Designing a minibinder against Ribonuclease VapC

A tryptophan, with its broad indole ring, is the most distinctive residue of this site on Ribonuclease VapC from Verrucomicrobiota, a surface of helices and loops that mixes aromatic and acidic side chains. The structures and outcomes described here were all predicted by computer, and none was measured in an assay.

Target sequence: MRYVLDTHAAIWWVEDEPRLGGRARAALGKLGGEDLVISDVTLSELARFLQTKKIRVSGDLLFVLEAFAQRFQVQAVSSWIAWLAETYEWTHRDPADRHILETAEFLGLPLVTVDAAITPFAPSAGVAVVW

Starting binder, 80 residues: QTAEEKRIRAEIAELEQAKKTSKRKIKRLKRALAKKEAEHAADPSEKKARKIEKLKEMIELMKDLLPFAKAMLKILYAML

Here is the predicted structure of the unmutated complex.
């Protein structure tokens, strides 16, 4: 079973962080990196977190970002994902959230997220949420 | 096998996925439309009417994509 992770879920998975939801941890616990998908938008968000010191790490920041990316199958925001992301009436303004949710819809995969803005909307996109 | 064939097959796979996702999305939108129409009929409002029209527009937009994707797939398969 493959899963799409939003940015925080992916970071918490890599860090084995307790904030990762219990059902998410159970679902992901036996999966390899080939079963775990992130949007390339997540790499942009992590780069921002590293450069603004919202997430503090030692060592080379680009090396950290690259090592993070290698834990996942990275799905580019394709023309189809971009197009489909704009066919929803979004009351919520974060473009990253739109692309991440649409990545899950496009691939037909469940989404691992705790985001309160995404979770109520995911059923209208036909995306199951796991936390 | 060749770099060209791999690129064409990747584009075919993406279009097949896009077609599948579009059909599923149309189905979900039609269910949402039917639900909103029932809610509006029971308790009319301008907000519900606007939502109904938006859903109808989204469904037609998604339907228009299917012939395009189908035509592109036909061309790509012929290139293999």
């Amino acid at each position: 079973m493959r899963y799409v992770l939003d940015t925080h879920a992916a970071i918490w998975w890599v860090e084995d962080e307790p904030r990762l939801g219990g059902r998410a941890r159970a679902a992901l616990g036996k999966l390899g990196g080939e079963d775990l998908v992130i949007s390339d938008v997540t790499l942009s968000e992590l780069a921002r977190f590293l450069q603004t010191k919202k997430i503090r790490v030692s060592g080379d920041l680009l090396f950290v970002l690259e090592a993070f990316a290698q834990r996942f199958q990275v799905q580019a925001v394709s023309s189809w994902i971009a197009w489909l992301a704009e066919t929803y009436e979004w009351t919520h303004r974060d473009p990253a959230d739109r692309h991440i949710l649409e990545t899950a819809e496009f691939l037909g995969l469940p989404l691992v997220t705790v985001d309160a803005a995404i979770t109520p909307f995911a059923p209208s996109a036909g995306v199951a949420v796991v936390w | 096998q060749t770099a060209e064939e791999k690129r064409i097959r990747a584009e075919i796979a993406e279009l097949e996925q896009a077609k599948k996702t579009s059909k599923r999305k149309i189905k979900r939108l039609k269910r949402a439309l039917a639900k909103k129409e029932a809610e509006h009929a029971a308790d009319p409002s301008e907000k519900k009417a606007r939502k109904i029209e938006k859903l109808k527009e989204m469904i037609e937009l998604m339907k228009d994509l299917l012939p395009f994707a189908k035509a592109m797939l036909k061309i790509l398969y012929a290139m293999l």

The model could not place the starting design on the target with confidence. Each mutant carried substitutions in the binder and was compared with the best design so far.

1. Arginine 28 to leucine with lysine 54 to arginine was computed to be unfavorable. These positions lay in the binder's first and second helices, respectively. Neither design docked reliably, so no contacts could explain the difference.

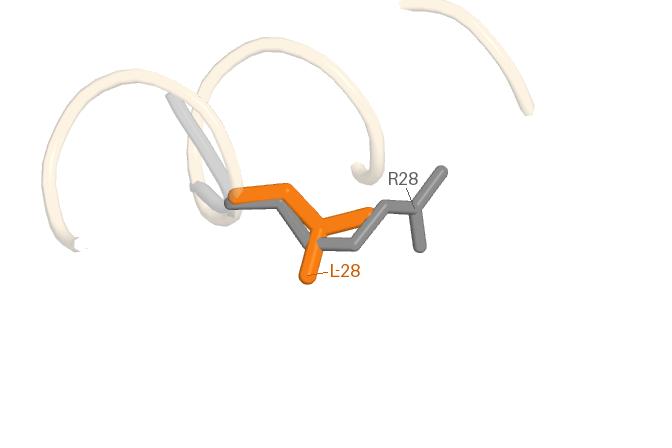
Arginine 28 to leucine in superimposed binders, with the old side chain gray and the new one orange; target residues, blue in these views, are too distant to appear. In every panel, a dashed line is a polar contact in that particular model; the description keeps to bonds found in a majority of the models.

2. With lysine 51 to methionine and leucine 61 to phenylalanine, the modelled interaction got weaker. The second helix gained hydrophobic bulk, but the binder's placement stayed uncertain and offered no explanation.

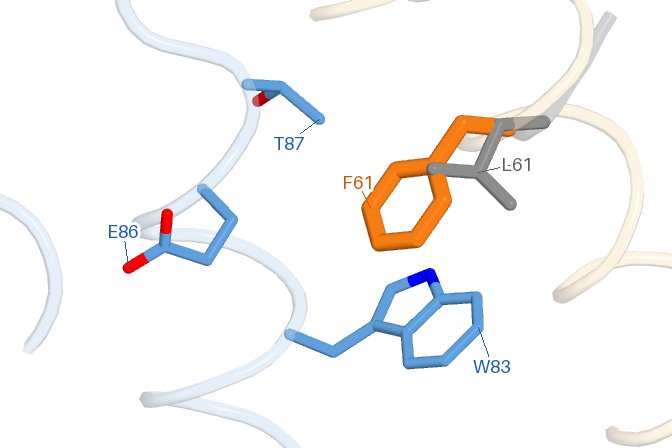
Leucine 61 to phenylalanine in superimposed binders, with target Trp83, Glu86 and Thr87.

3. Glutamine 17 to asparagine with alanine 18 to lysine was predicted to be damaging. Both lay in the first helix, and again no dependable pose revealed why. The starting design remained the best so far.

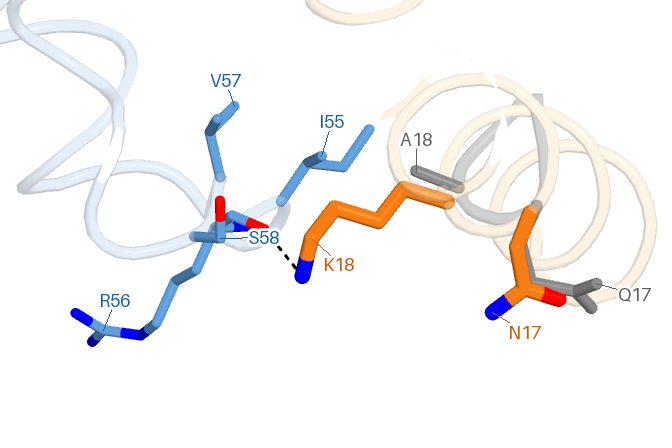
Glutamine 17 to asparagine and alanine 18 to lysine in superimposed binders, with target Ile55, Arg56, Val57 and Ser58.

4. Serine 22 to leucine with lysine 25 to arginine made the binder far more likely to bind, by the model. A defined pose emerged, with binder Leu22 against target Trp80. Binder Arg25 formed salt bridges with target Glu102 and Glu105, hydrogen-bonded to Thr87 and the Leu84 backbone, and lay against Leu84 and Tyr88. Leucine plausibly suited the indole face, and arginine's branched, charged tip the paired carboxylates, though their contributions could not be separated. Both were carried forward.

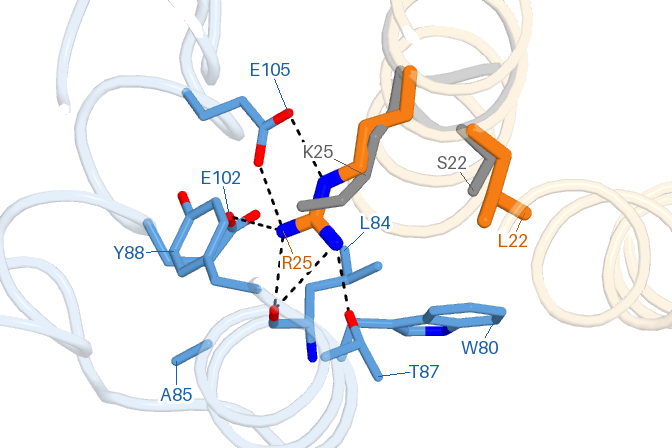
Serine 22 to leucine and lysine 25 to arginine, with target Trp80, Leu84, Thr87, Tyr88, Glu102 and Glu105.

5. On changing arginine 24 to lysine and arginine 25 to phenylalanine, the modelled interface deteriorated sharply. The binder no longer docked convincingly. Its Arg24 had hydrogen-bonded to the target's Glu105 backbone, and its Arg25 had paired with Glu102 and Glu105. An uncharged ring cannot form those salt bridges, a likely cause, although position 24 may have contributed.

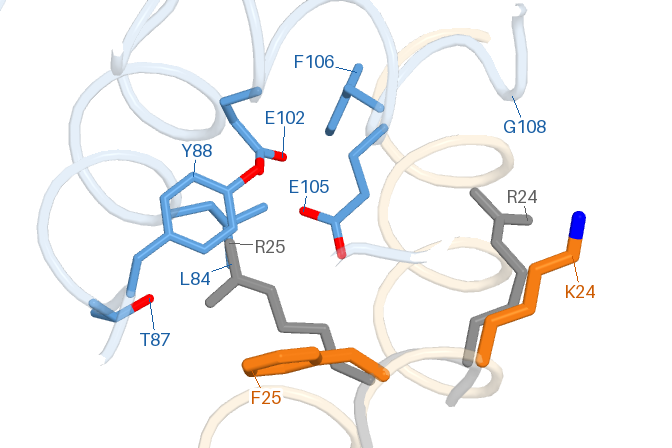
Arginine 24 to lysine and arginine 25 to phenylalanine, overlaid on the earlier pose, with target Leu84, Glu102, Glu105 and Phe106.

6. Glutamic acid 14 to phenylalanine with glutamine 17 to leucine was predicted to be tolerated, with essentially no change. Binder Phe14 lost the glutamate's hydrogen bond to target Ser78 but still touched it, along with Trp80 and Phe106. Binder Leu17 met target Phe106 as the glutamine had, and binder Ala69 reached target Trp80. Nonpolar contact perhaps offset the lost hydrogen bond. Neither substitution was kept.

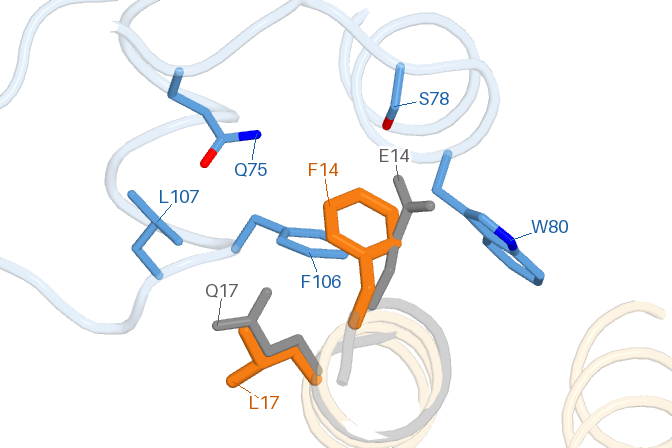
Glutamic acid 14 to phenylalanine and glutamine 17 to leucine, with target Ser78, Trp80, Phe106 and Leu107.

7. Leucine 61 to glutamic acid with methionine 72 to arginine was computed to be favorable. Binder Leu61 had rested on target Trp83, whereas Glu61 only grazed Trp83 and Thr87; position 72 made no lasting contact in either form. The second helix rearranged its contacts: binder Met58 moved from target Thr87 to Glu89, binder Met62 reached target Leu84, and binder Lys54 lost its salt bridge to target Glu89. These shifts did not clearly explain the gain. Both substitutions were retained.

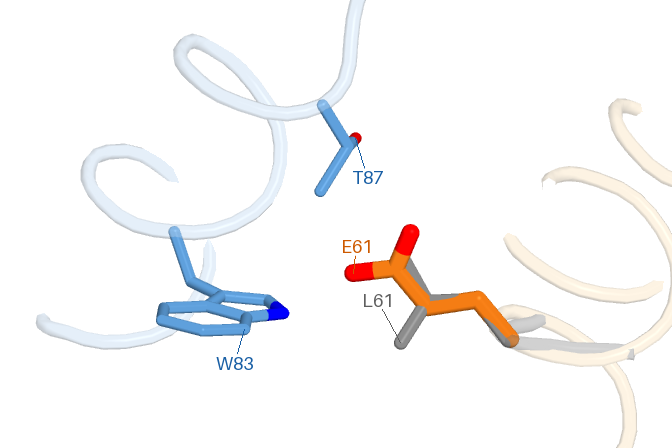
Leucine 61 to glutamic acid, with target Trp83 and Thr87.

8. Glutamic acid 14 to leucine with arginine 25 to methionine left the binder less likely to bind, by the model. Binder Leu14 still touched target Trp80 and Phe106 but could not hydrogen-bond to Ser78. Binder Met25 lay against target Leu84 and Glu105 without arginine's salt bridges or hydrogen bonds. Since an earlier mutant had tolerated a nonpolar residue at 14, the lost charge at 25 seemed the likelier cause.

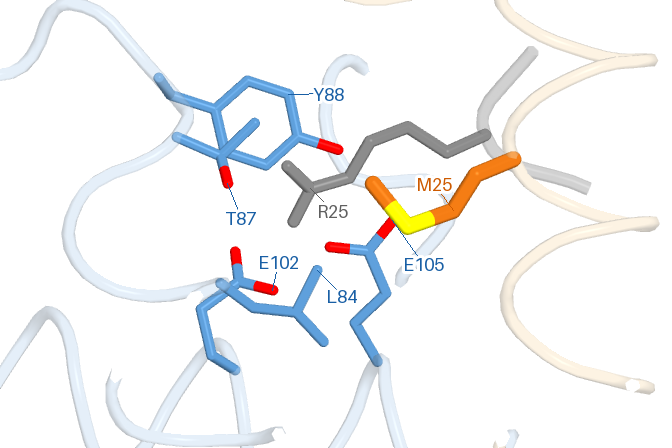
Arginine 25 to methionine, with target Leu84, Thr87, Tyr88, Glu102 and Glu105.

9. Alanine 18 to arginine with threonine 21 to aspartic acid was predicted to be severely damaging. The pose became uncertain. Binder Ala18 had nestled against target Trp80 and Phe106, where arginine probably lacked room. Binder Thr21 had touched target Glu105 and Phe106 and hydrogen-bonded to the latter's backbone; aspartate there may have been repelled by Glu105. Either could have been responsible.

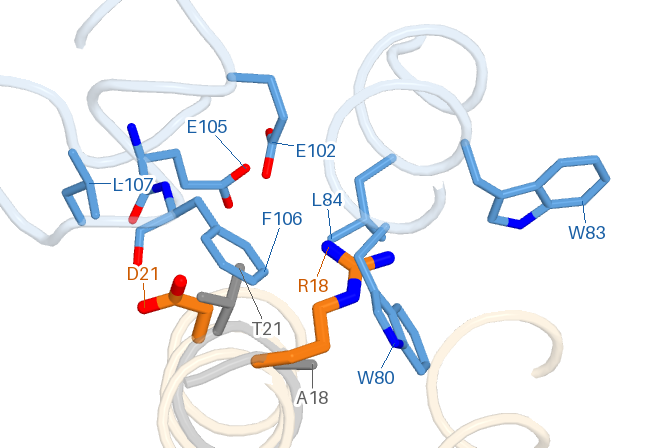
Alanine 18 to arginine and threonine 21 to aspartic acid, overlaid on the earlier pose, with target Trp80, Glu102, Glu105 and Phe106.

10. With arginine 28 to lysine and methionine 62 to tryptophan, the modelled interaction got much weaker. Binder Arg28 had formed a salt bridge with target Glu105, hydrogen-bonded to the Ser124 and Ala125 backbone, and touched Ala125 and Gly126. Lysine kept only the Ser124 bond. Binder Trp62 added target Trp83 to methionine's contacts with Leu84 and Thr87, but binder Leu65 left target Trp80. Lysine's smaller tip and tryptophan's bulk may both have been costly.

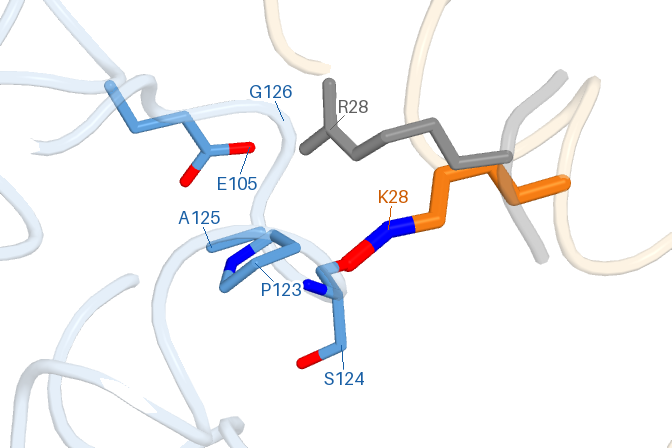
Arginine 28 to lysine, with target Glu105, Ser124, Ala125 and Gly126.

11. After lysine 47 to glutamic acid and proline 67 to alanine, the modelled interface improved. Neither position held a persistent target contact before or after, and binder Met62 lost touch with target Leu84, so contacts did not account for the gain. Replacing proline, which disrupts helical hydrogen bonding, may have steadied the second helix. The pair was carried forward.

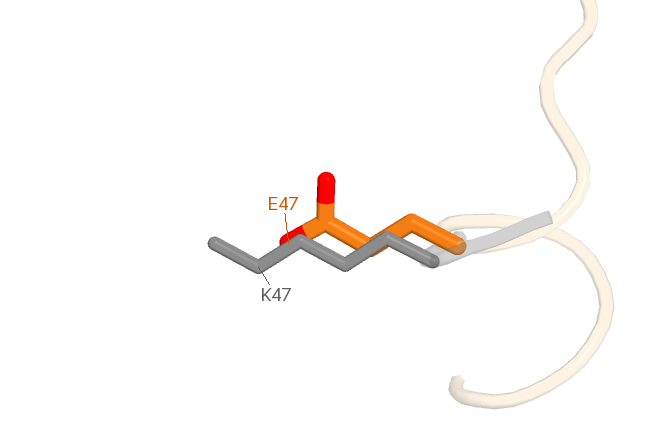
Lysine 47 to glutamic acid, with no target residue near enough to be drawn.

12. Arginine 28 to valine with phenylalanine 68 to methionine was computed to be unfavorable. Short, uncharged binder Val28 only brushed target Ser124 and Gly126, forfeiting the Glu105 salt bridge and the backbone hydrogen bonds. Binder Met68 did not maintain phenylalanine's contact with target Trp80. Either loss could have mattered.

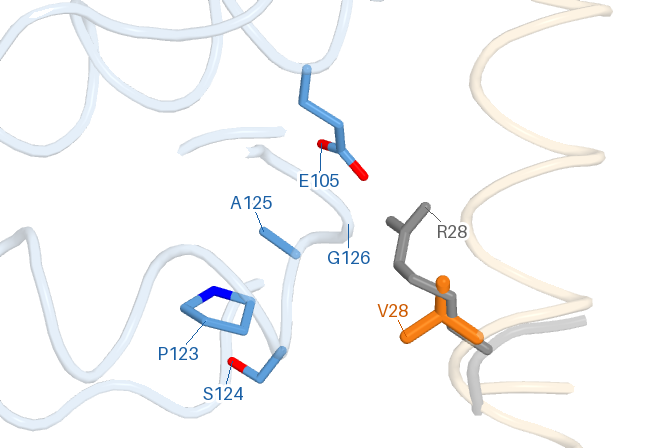
Arginine 28 to valine, with target Glu105, Ser124, Ala125 and Gly126.

13. Arginine 24 to glutamic acid with arginine 28 to tyrosine was predicted to be damaging. Binder Glu24 lost the hydrogen bond to the target's Glu105 backbone, while binder Tyr28 merely leaned on target Ser124. Binder Thr21 also parted from target Phe106. Removing positive charge and adding a carboxylate probably suited this acidic patch poorly.

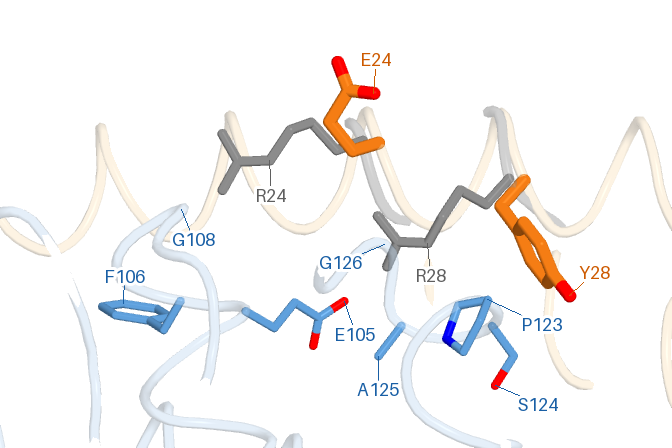
Arginine 24 to glutamic acid and arginine 28 to tyrosine, with target Glu105, Phe106, Ser124 and Ala125.

14. When leucine 22 to serine and arginine 25 to lysine restored the starting residues, the modelled interface deteriorated greatly. Binder Ser22 lost contact with target Trp80. Binder Lys25 kept the salt bridges to target Glu102 and Glu105, but not the hydrogen bonds to Thr87 and the Leu84 backbone or the Tyr88 contact. Those salt bridges were apparently not enough without the leucine, the arginine, or both.

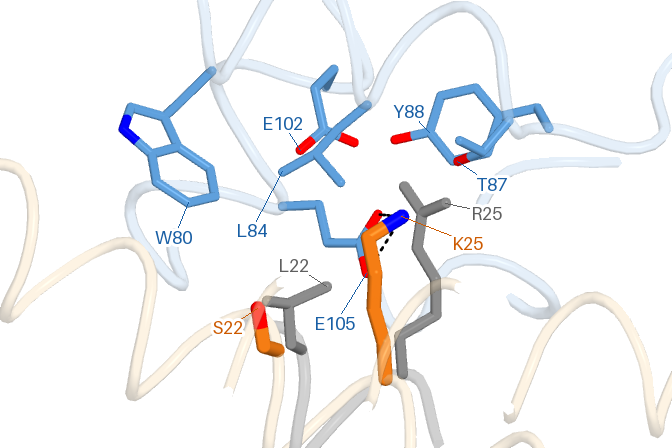
Leucine 22 to serine and arginine 25 to lysine, with target Trp80, Leu84, Thr87, Glu102 and Glu105.

15. Glutamic acid 14 to lysine with lysine 51 to arginine was computed to be strongly unfavorable. Binder Lys14 lost target Ser78 and Trp80 and scarcely reached Phe106, whereas binder Arg51 preserved lysine's salt bridge to target Glu89. That pointed to position 14, which seemed to need a side chain that stayed against Trp80.

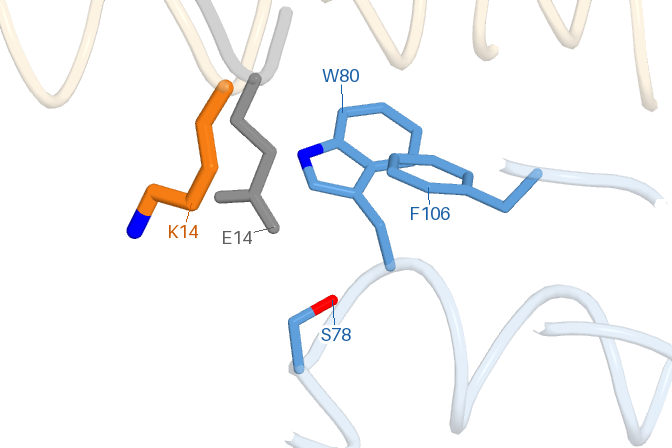
Glutamic acid 14 to lysine, with target Ser78, Trp80 and Phe106.

16. With arginine 24 to lysine and arginine 28 to lysine, the binder was less likely to bind, by the model. Binder Lys24 made no stable contact, and Lys28 only skimmed target Pro123 through Gly126. Binder Gln17 and Thr21 also lost their hydrogen bonds to the target's Phe106 backbone. As charge was unchanged, arginine's reach and hydrogen-bonding capacity probably mattered.

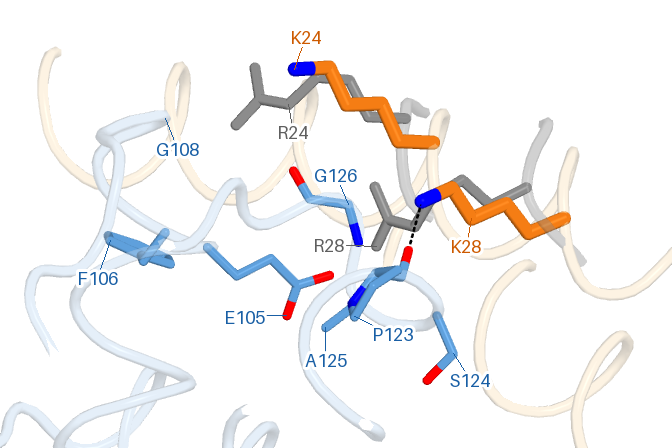
Arginine 24 to lysine and arginine 28 to lysine, with target Glu105, Phe106, Ser124 and Ala125.

17. Lysine 6 to arginine with threonine 21 to serine was predicted to be advantageous. Position 6 had no steady target contact either way. Binder Ser21 still touched target Phe106 but hydrogen-bonded to Glu105 instead of the Phe106 backbone. Binder Arg24 gained a salt bridge to target Glu105 and a hydrogen bond to the Phe106 backbone, and binder Gln17 reached target Leu107. Binder Arg25, however, lost its hydrogen bonds and its contact with target Tyr88. The smaller serine may have let the helix settle differently, though its effect was not isolated. Both were kept.

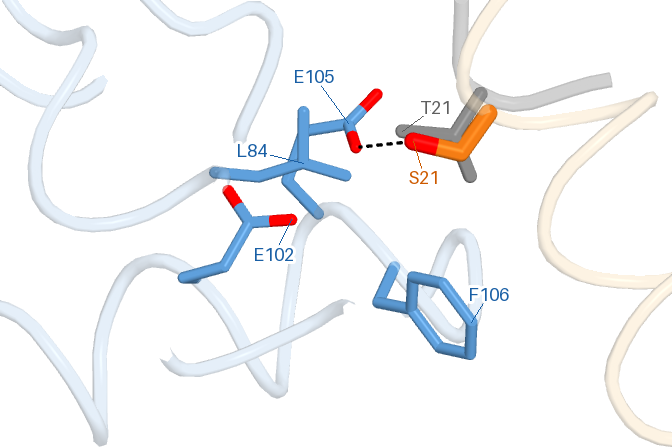
Threonine 21 to serine, with target Leu84, Glu102, Glu105 and Phe106.

Mutant 17 was the best design overall, combining the substitutions of mutants 4, 7, 11 and 17. It had a confidently modelled interface and was far more likely to bind than the start, by the model.

Final binder: QTAEERRIRAEIAELEQAKKSLKRRIKRLKRALAKKEAEHAADPSEEKARKIEKLKEMIEEMKDLLAFAKARLKILYAML

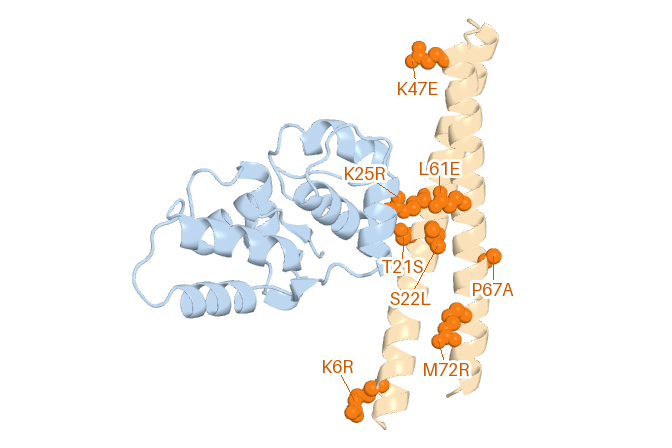
The final complex, with the target pale blue, the binder pale orange, and side chains that differ from the start as orange spheres.

The predictions favored a binder that covered the target's Trp80 and Phe106 while pairing with its Glu102 and Glu105. The first helix carried most of the interface. Binder Leu15, Ala18 and Leu22 supplied nonpolar contact with target Trp80, supported by Leu65 and Phe68 from the second helix. Binder position 14 accepted glutamate or phenylalanine against that ring, and position 17 accepted glutamine or leucine against target Phe106. Small residues were favored at binder positions 18 and 21, with a hydroxyl at 21. Arginines at 24, 25 and 28 converged on target Glu105, with Arg25 also reaching Glu102 and Arg28 the Ala125 backbone.

Because substitutions came in pairs, the individual preferences remain inferences. The predictions argued against replacing those arginines, even with lysine, and against acidic residues at binder positions 21 and 24. They also disfavored lysine at 14, a long charged residue at 18, tryptophan at 62, and giving up the Trp80 contacts at 22 and 68.